Engineer: The target is an RCK N-terminal domain-containing protein, and the site is a helical surface with acidic, hydrophobic and lysine side chains. The binder is a nanobody.

Target sequence: MLIFGHPLINMQKFSHYKNIFIKTNVNCFDYNEQNIKSAKEEKVDFAIYVKNDDEVLLSNALGAKYILIEDENLAKIASKMAEFYMFDSKILFLLDNLENNLKKAYELSVDGVCLKSHIRQS

Starting nanobody: EVKLVESGGGLVQPGGSLRLSCAASGFTYSISVMGWYRQTPGKQRDLVADIYRDIVTRYGDSVKGRFTISRDNTKNTVYLQMNSLKPEDTAVYYCARHDFTADSLEDYWGQGTQVTVSS

Analyst: The structures, and whether each replacement raises, lowers or preserves binding, are computed rather than measured. Numbering runs sequentially along each chain, without an antibody scheme. Each round starts from the parent sequence, the best design so far, which changes only when a variant outranks it.

Engineer: Binder D50 in CDR2 grazes target F84 and Y85, and S104 in CDR3 grazes target K80. Does binding rise after D50V+S104Q?

Analyst: No, it is predicted to fall. V50 rests against target F84, and Q104 makes a backbone hydrogen bond with target K80, while binder V56 leaves target L57. Neither replacement can be blamed individually, and both are dropped.

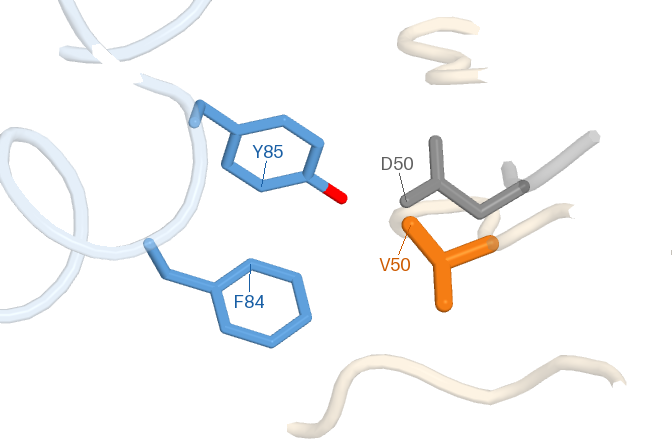
D50V is shown with the old side chain in gray, the new one in orange, and target F84 and Y85 in blue. Throughout, dashed lines are the polar contacts of just the one model drawn; the text goes by what most predictions agree on, which may be fewer bonds.

Engineer: Binder R53 in CDR2 lies against target D54 and forms a salt bridge with it. What would you expect from R53N?

Analyst: Expect weaker binding, likely. Asparagine hardly reaches target D54 and the salt bridge disappears, suggesting that this acidic spot favors a long, positive partner.

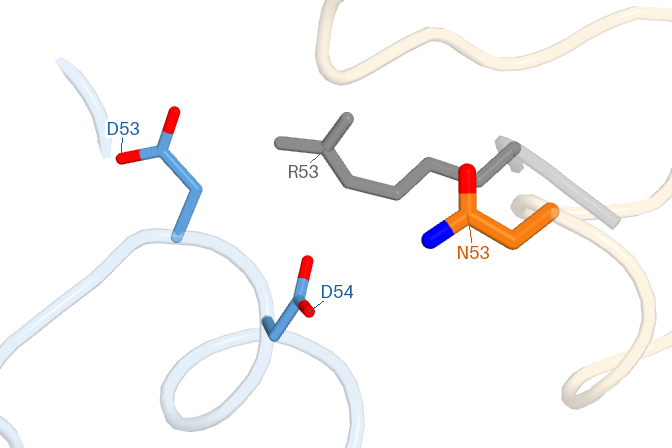
R53N is shown beside target D53 and D54.

Engineer: Binder R58 in CDR2 rests on target Y85, and L105 in CDR3 brushes target K80 and F84. How should R58I+L105H rank against the parent sequence?

Analyst: Below it in predicted binding. I58 keeps target Y85 and H105 settles against target F84, but binder V33 loses target F84 and binder Y52 loses target M81. Those losses may outweigh the gains.

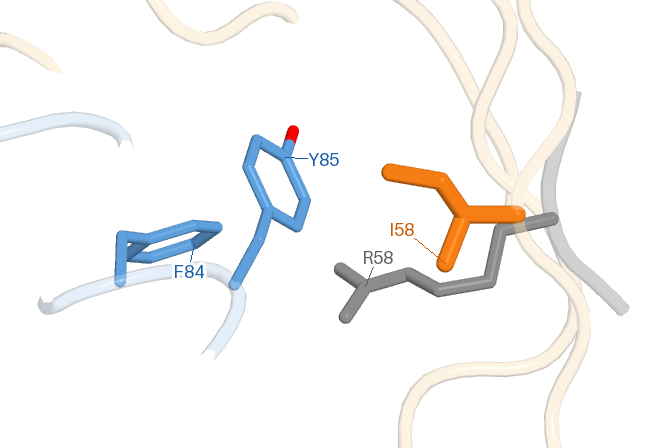
R58I is shown with target F84 and Y85.

Engineer: True or false: R58I alone, replacing that arginine on target Y85, makes a weaker binder.

Analyst: True, it is predicted to be weaker. Isoleucine still meets target Y85, but binder V33 and Y52 suffer the same losses without L105H. Arginine's length or polar tip may help seat the surrounding interface.

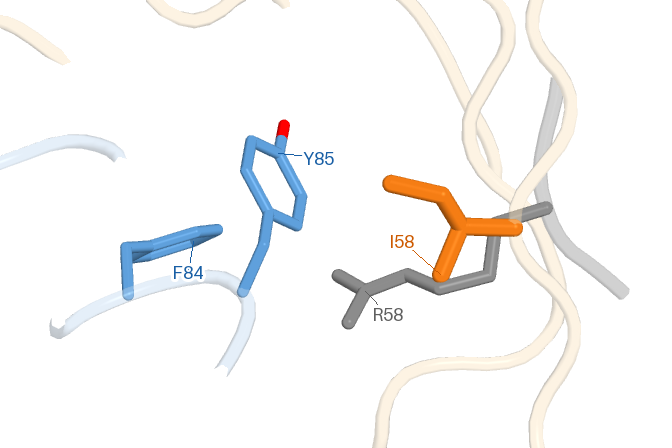
R58I is shown near target F84 and Y85.

Engineer: Binder A102 in CDR3 touches target N73 and K76 and has a backbone hydrogen bond with target K80. Is binding diminished in the A102P variant?

Analyst: No, predicted binding is about the same. Proline sits against target K76 and I77, and binder I31 also reaches I77, perhaps offsetting the lost hydrogen bond and N73 contact. The parent sequence keeps alanine.

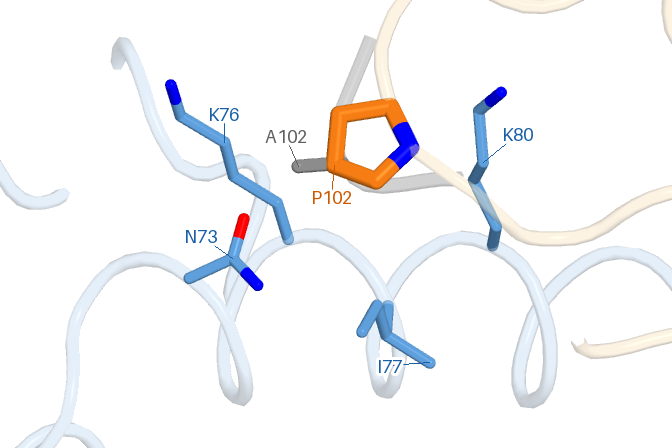
A102P is shown with target N73, K76, I77 and K80.

Engineer: Binder V33 in CDR1 contacts target F84 and Y85. Binder Y52 in CDR2 lies against target D54, L57 and M81, hydrogen bonding to that aspartate. Does binding rise after V33I+Y52R?

Analyst: No, it is predicted to fall sharply. No reliable bound arrangement emerges, so the new contacts are unknown. Losing a tyrosine that serves both polar and hydrophobic partners is a plausible cause, but V33I could also contribute.

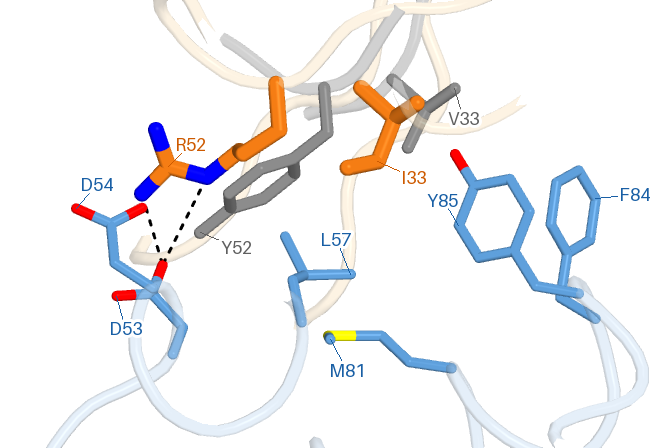
V33I+Y52R is shown with target D53, D54, L57, M81, F84 and Y85.

Engineer: Binder V56 in CDR2 nestles against target L57 and L58. What would you expect from V56I?

Analyst: Expect stronger binding, probably. Isoleucine meets the same leucines, although binder Y52 loses target M81. The extra carbon may fill this hydrophobic patch better. V56I joins the parent sequence.

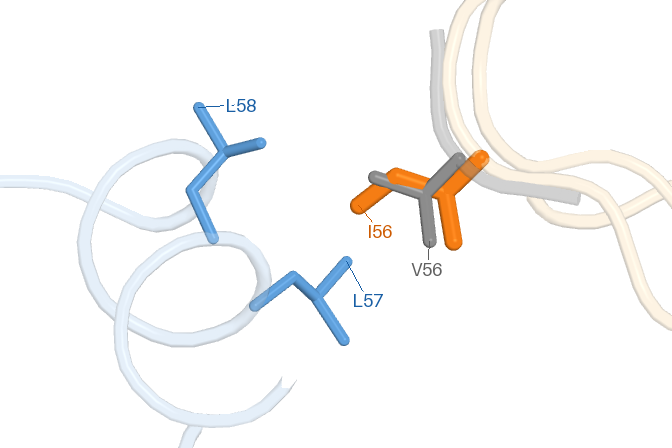
V56I is shown beside target L57 and L58.

Engineer: Binder R58 now hydrogen bonds to the backbone of target F84 while resting on target Y85. Where should R58F rank?

Analyst: Far below the parent sequence in the prediction, with no dependable placement on the target. Phenylalanine's side chain cannot donate that hydrogen bond. Together with R58I, this suggests that hydrophobic bulk is no substitute for arginine here.

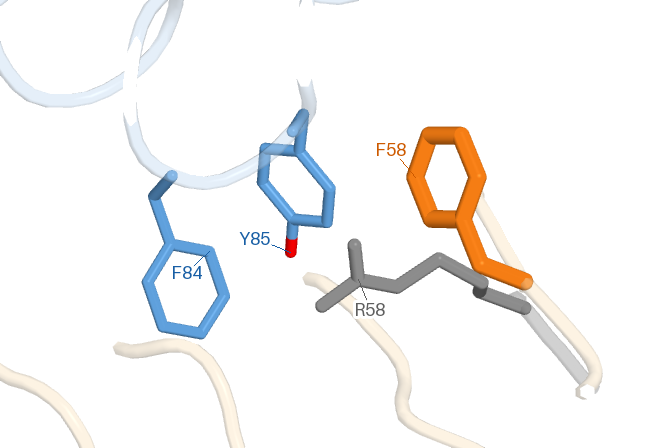
R58F is shown with target F84 and Y85.

Engineer: Binder A102 still touches target N73 and K76, with its backbone bond to target K80. True or false: A102G weakens binding.

Analyst: False; predicted binding barely shifts. Glycine keeps the backbone bond and gives up the packing, while binder F100 gains a backbone bond with target K80 and binder Y52 regains target M81. The methyl group seems dispensable, though alanine stays.

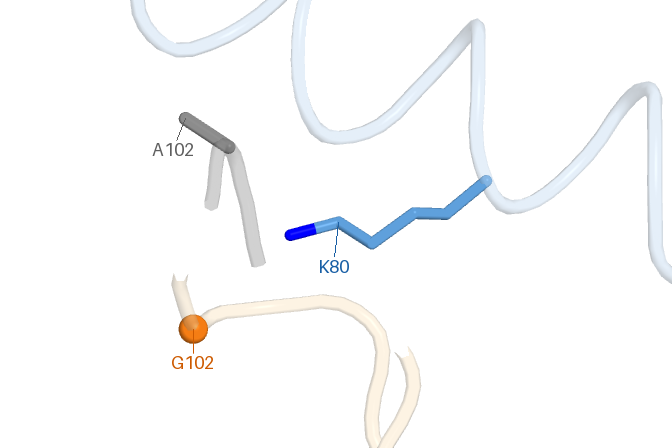
A102G is shown near target K80, with the old binder laid onto the new pose.

Engineer: Binder H98 in CDR3 leans on target F84. Is binding diminished in the H98L variant?

Analyst: Yes, greatly diminished in the prediction. Leucine still touches target F84, and binder R58 now presses against it too, so the contacts don't explain the drop. Histidine's flat ring or polarity may matter.

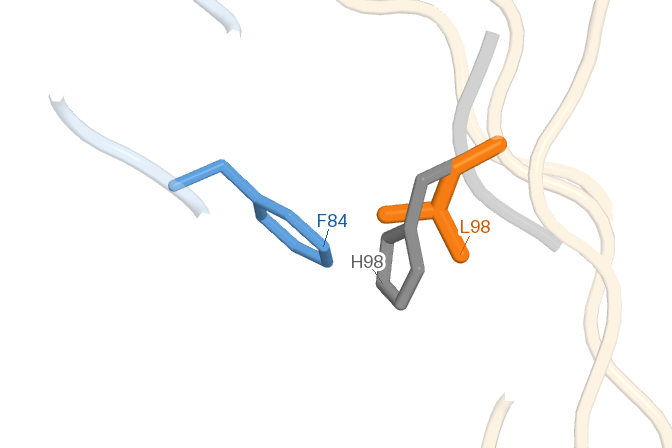
H98L is shown beside target F84.

Engineer: Binder R53 has its packing and salt bridge with target D54. Does binding rise after R53K?

Analyst: Yes, it is predicted to rise. Lysine forms salt bridges with both target D53 and D54. Given the loss with neutral asparagine, positive charge appears useful, and lysine probably places it better. R53K is carried forward.

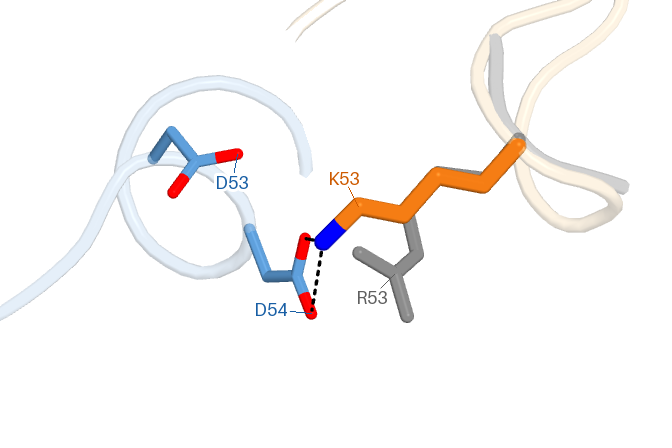
R53K is shown with target D53 and D54.

Engineer: Binder I55 in CDR2 rests on target L58, and A102 meets target N73, K76 and K80. What would you expect from I55L+A102P?

Analyst: Expect stronger binding, probably. L55 only skims target D54, while P102 covers target N73, K76 and I77 and keeps the backbone bond with K80. Binder Y52 regains target M81. The loops may settle better, but this round cannot divide the credit. Both replacements enter the parent sequence.

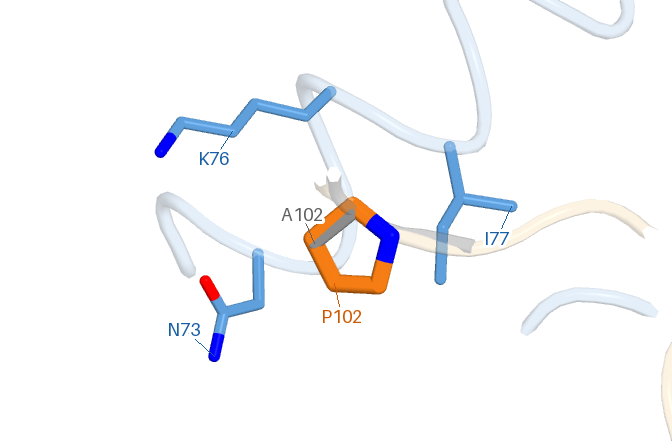
A102P is shown beside target N73, K76 and I77.

Engineer: Binder I31 in CDR1 now lies against target D53 and I77, while S104 brushes target K80. How should I31T+S104A rank?

Analyst: Far below the parent sequence in computed binding. T31 scarcely meets target D53, A104 has no lasting contact, and binder K53 loses its salt bridge with target D53. Lost packing at position 31 may be responsible, though the pair leaves that open.

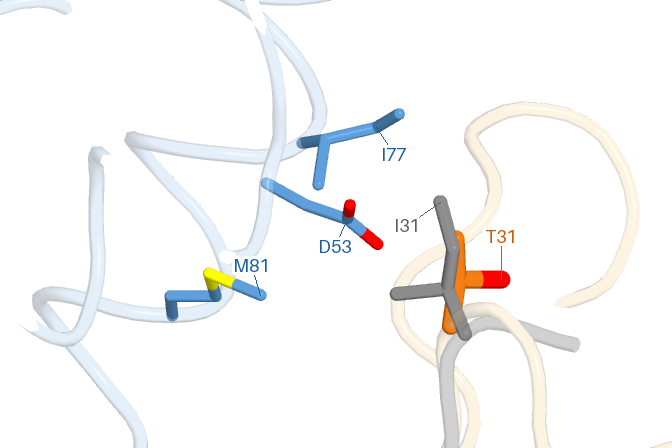
I31T is shown with target D53, I77 and M81.

Engineer: The binder's own D54, in CDR2, has no stable target contact, while I31 touches target D53 and I77. True or false: I31T+D54S weakens binding.

Analyst: True, predicted binding becomes much weaker. Neither new residue holds a target contact, and binder Y52 loses its hydrogen bond to the backbone of target D54. Suspicion falls on I31T, which both pairs share.

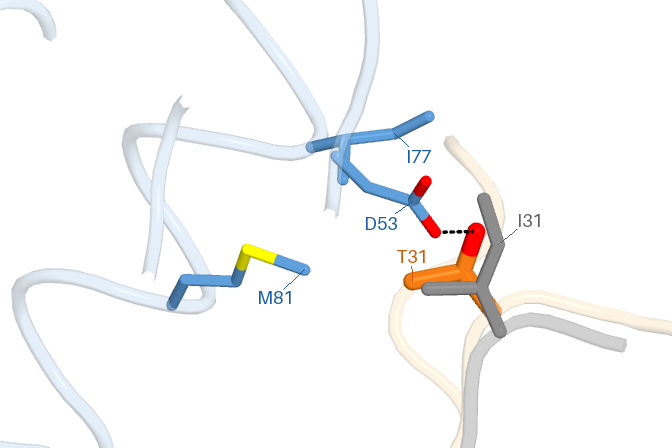
I31T is shown near target D53, I77 and M81.

Engineer: Binder S104 makes only glancing contact with target K80. Is binding diminished by S104A alone?

Analyst: Yes, modelled binding is diminished. Alanine still grazes target K80, and binder E106 gains a salt bridge there, but binder P102 loses target N73 and its backbone bond with K80. Serine may help shape the loop, and it stays.

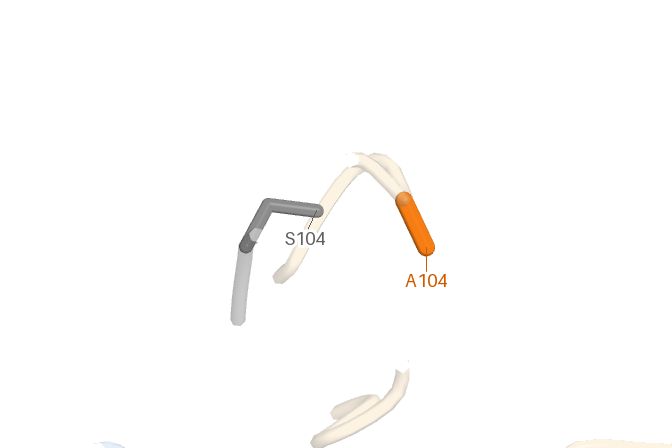
S104A is shown with the old binder laid onto the new pose and no target residue close enough to draw.

Engineer: Take I31T alone, replacing the isoleucine against target D53 and I77. Does binding rise?

Analyst: No, it is predicted to fall steeply. Threonine only brushes those residues, and binder P102 loses its backbone bond with target K80. This replacement suffices for a large loss, probably because a smaller, polar side chain cannot supply isoleucine's hydrophobic packing.

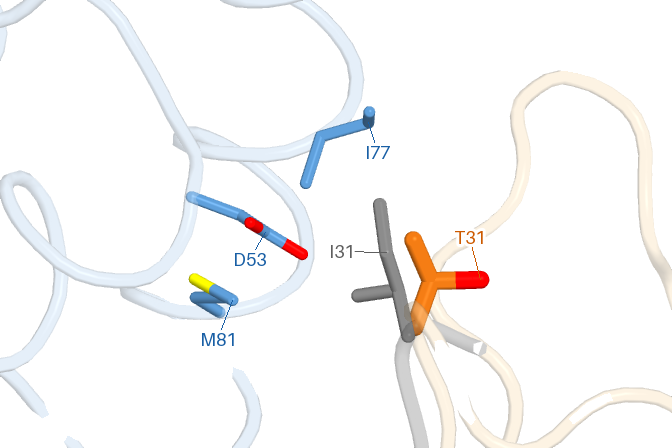
I31T is shown alongside target D53, I77 and M81.

Engineer: Binder L55 just skims target D54. What would you expect from reverting it with L55I?

Analyst: Expect weaker binding, likely. Isoleucine regains target L58, but binder Y52 loses its packing and backbone hydrogen bond with target D54. Leucine thus contributes when P102 is present, perhaps by letting Y52 sit well, and it stays.

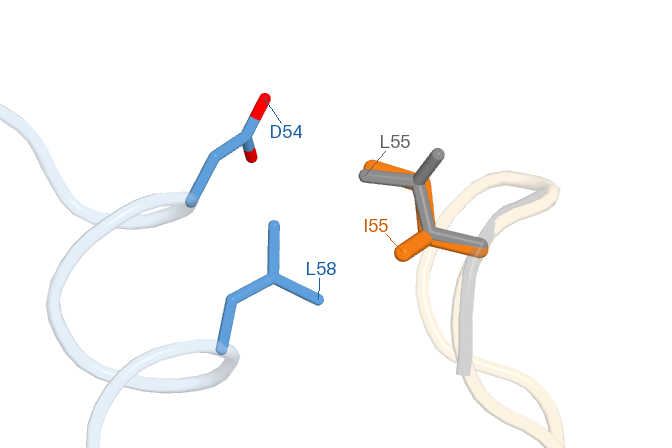
L55I is shown with target D54 and L58.

Engineer: Which design comes out best overall?

Analyst: The one carrying R53K+I55L+V56I+A102P. It is predicted to bind far better than the start, and its interface is modelled with confidence.

Final nanobody: EVKLVESGGGLVQPGGSLRLSCAASGFTYSISVMGWYRQTPGKQRDLVADIYKDLITRYGDSVKGRFTISRDNTKNTVYLQMNSLKPEDTAVYYCARHDFTPDSLEDYWGQGTQVTVSS

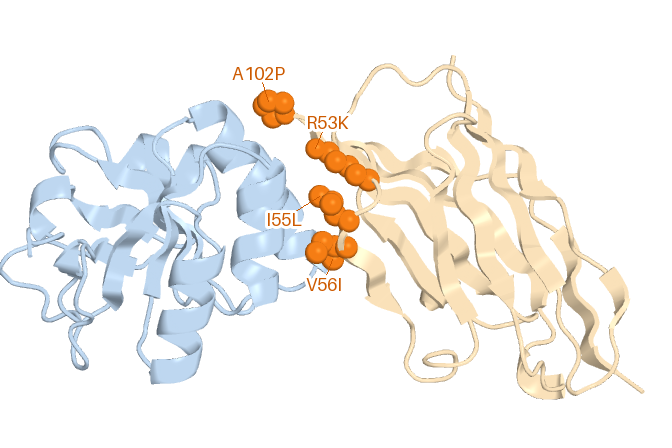
The whole final complex shows the target in pale blue and the binder in pale orange, with side chains that differ from the start as orange spheres.

Engineer: What does this target want from a binder?

Analyst: The predictions favor hydrophobic packing along the helices, with positive charge at the acidic spot. In CDR1, that means isoleucine at 31 against target D53 and I77, with V33 on target F84 and Y85. In CDR2, it means lysine at 53 bridging target D53 and D54, isoleucine at 56 on target L57 and L58, and arginine at 58 on target Y85. Binder Y52 supplies hydrogen bonds to the target aspartates and a ring for target L57 and M81.

In CDR3, histidine is favored at 98 against target F84, while F100, never varied, covers target K80, M81 and F84. Binder position 102 tolerates alanine, glycine or proline. Binder L55 and S104 are worth keeping despite their light contact.

The predictions disfavor threonine at 31, neutral asparagine at 53, hydrophobic substitutes at 58 or 98, and the pairs V33I+Y52R and D50V+S104Q. They also caution against gaining a local contact at the expense of a neighboring residue's fit.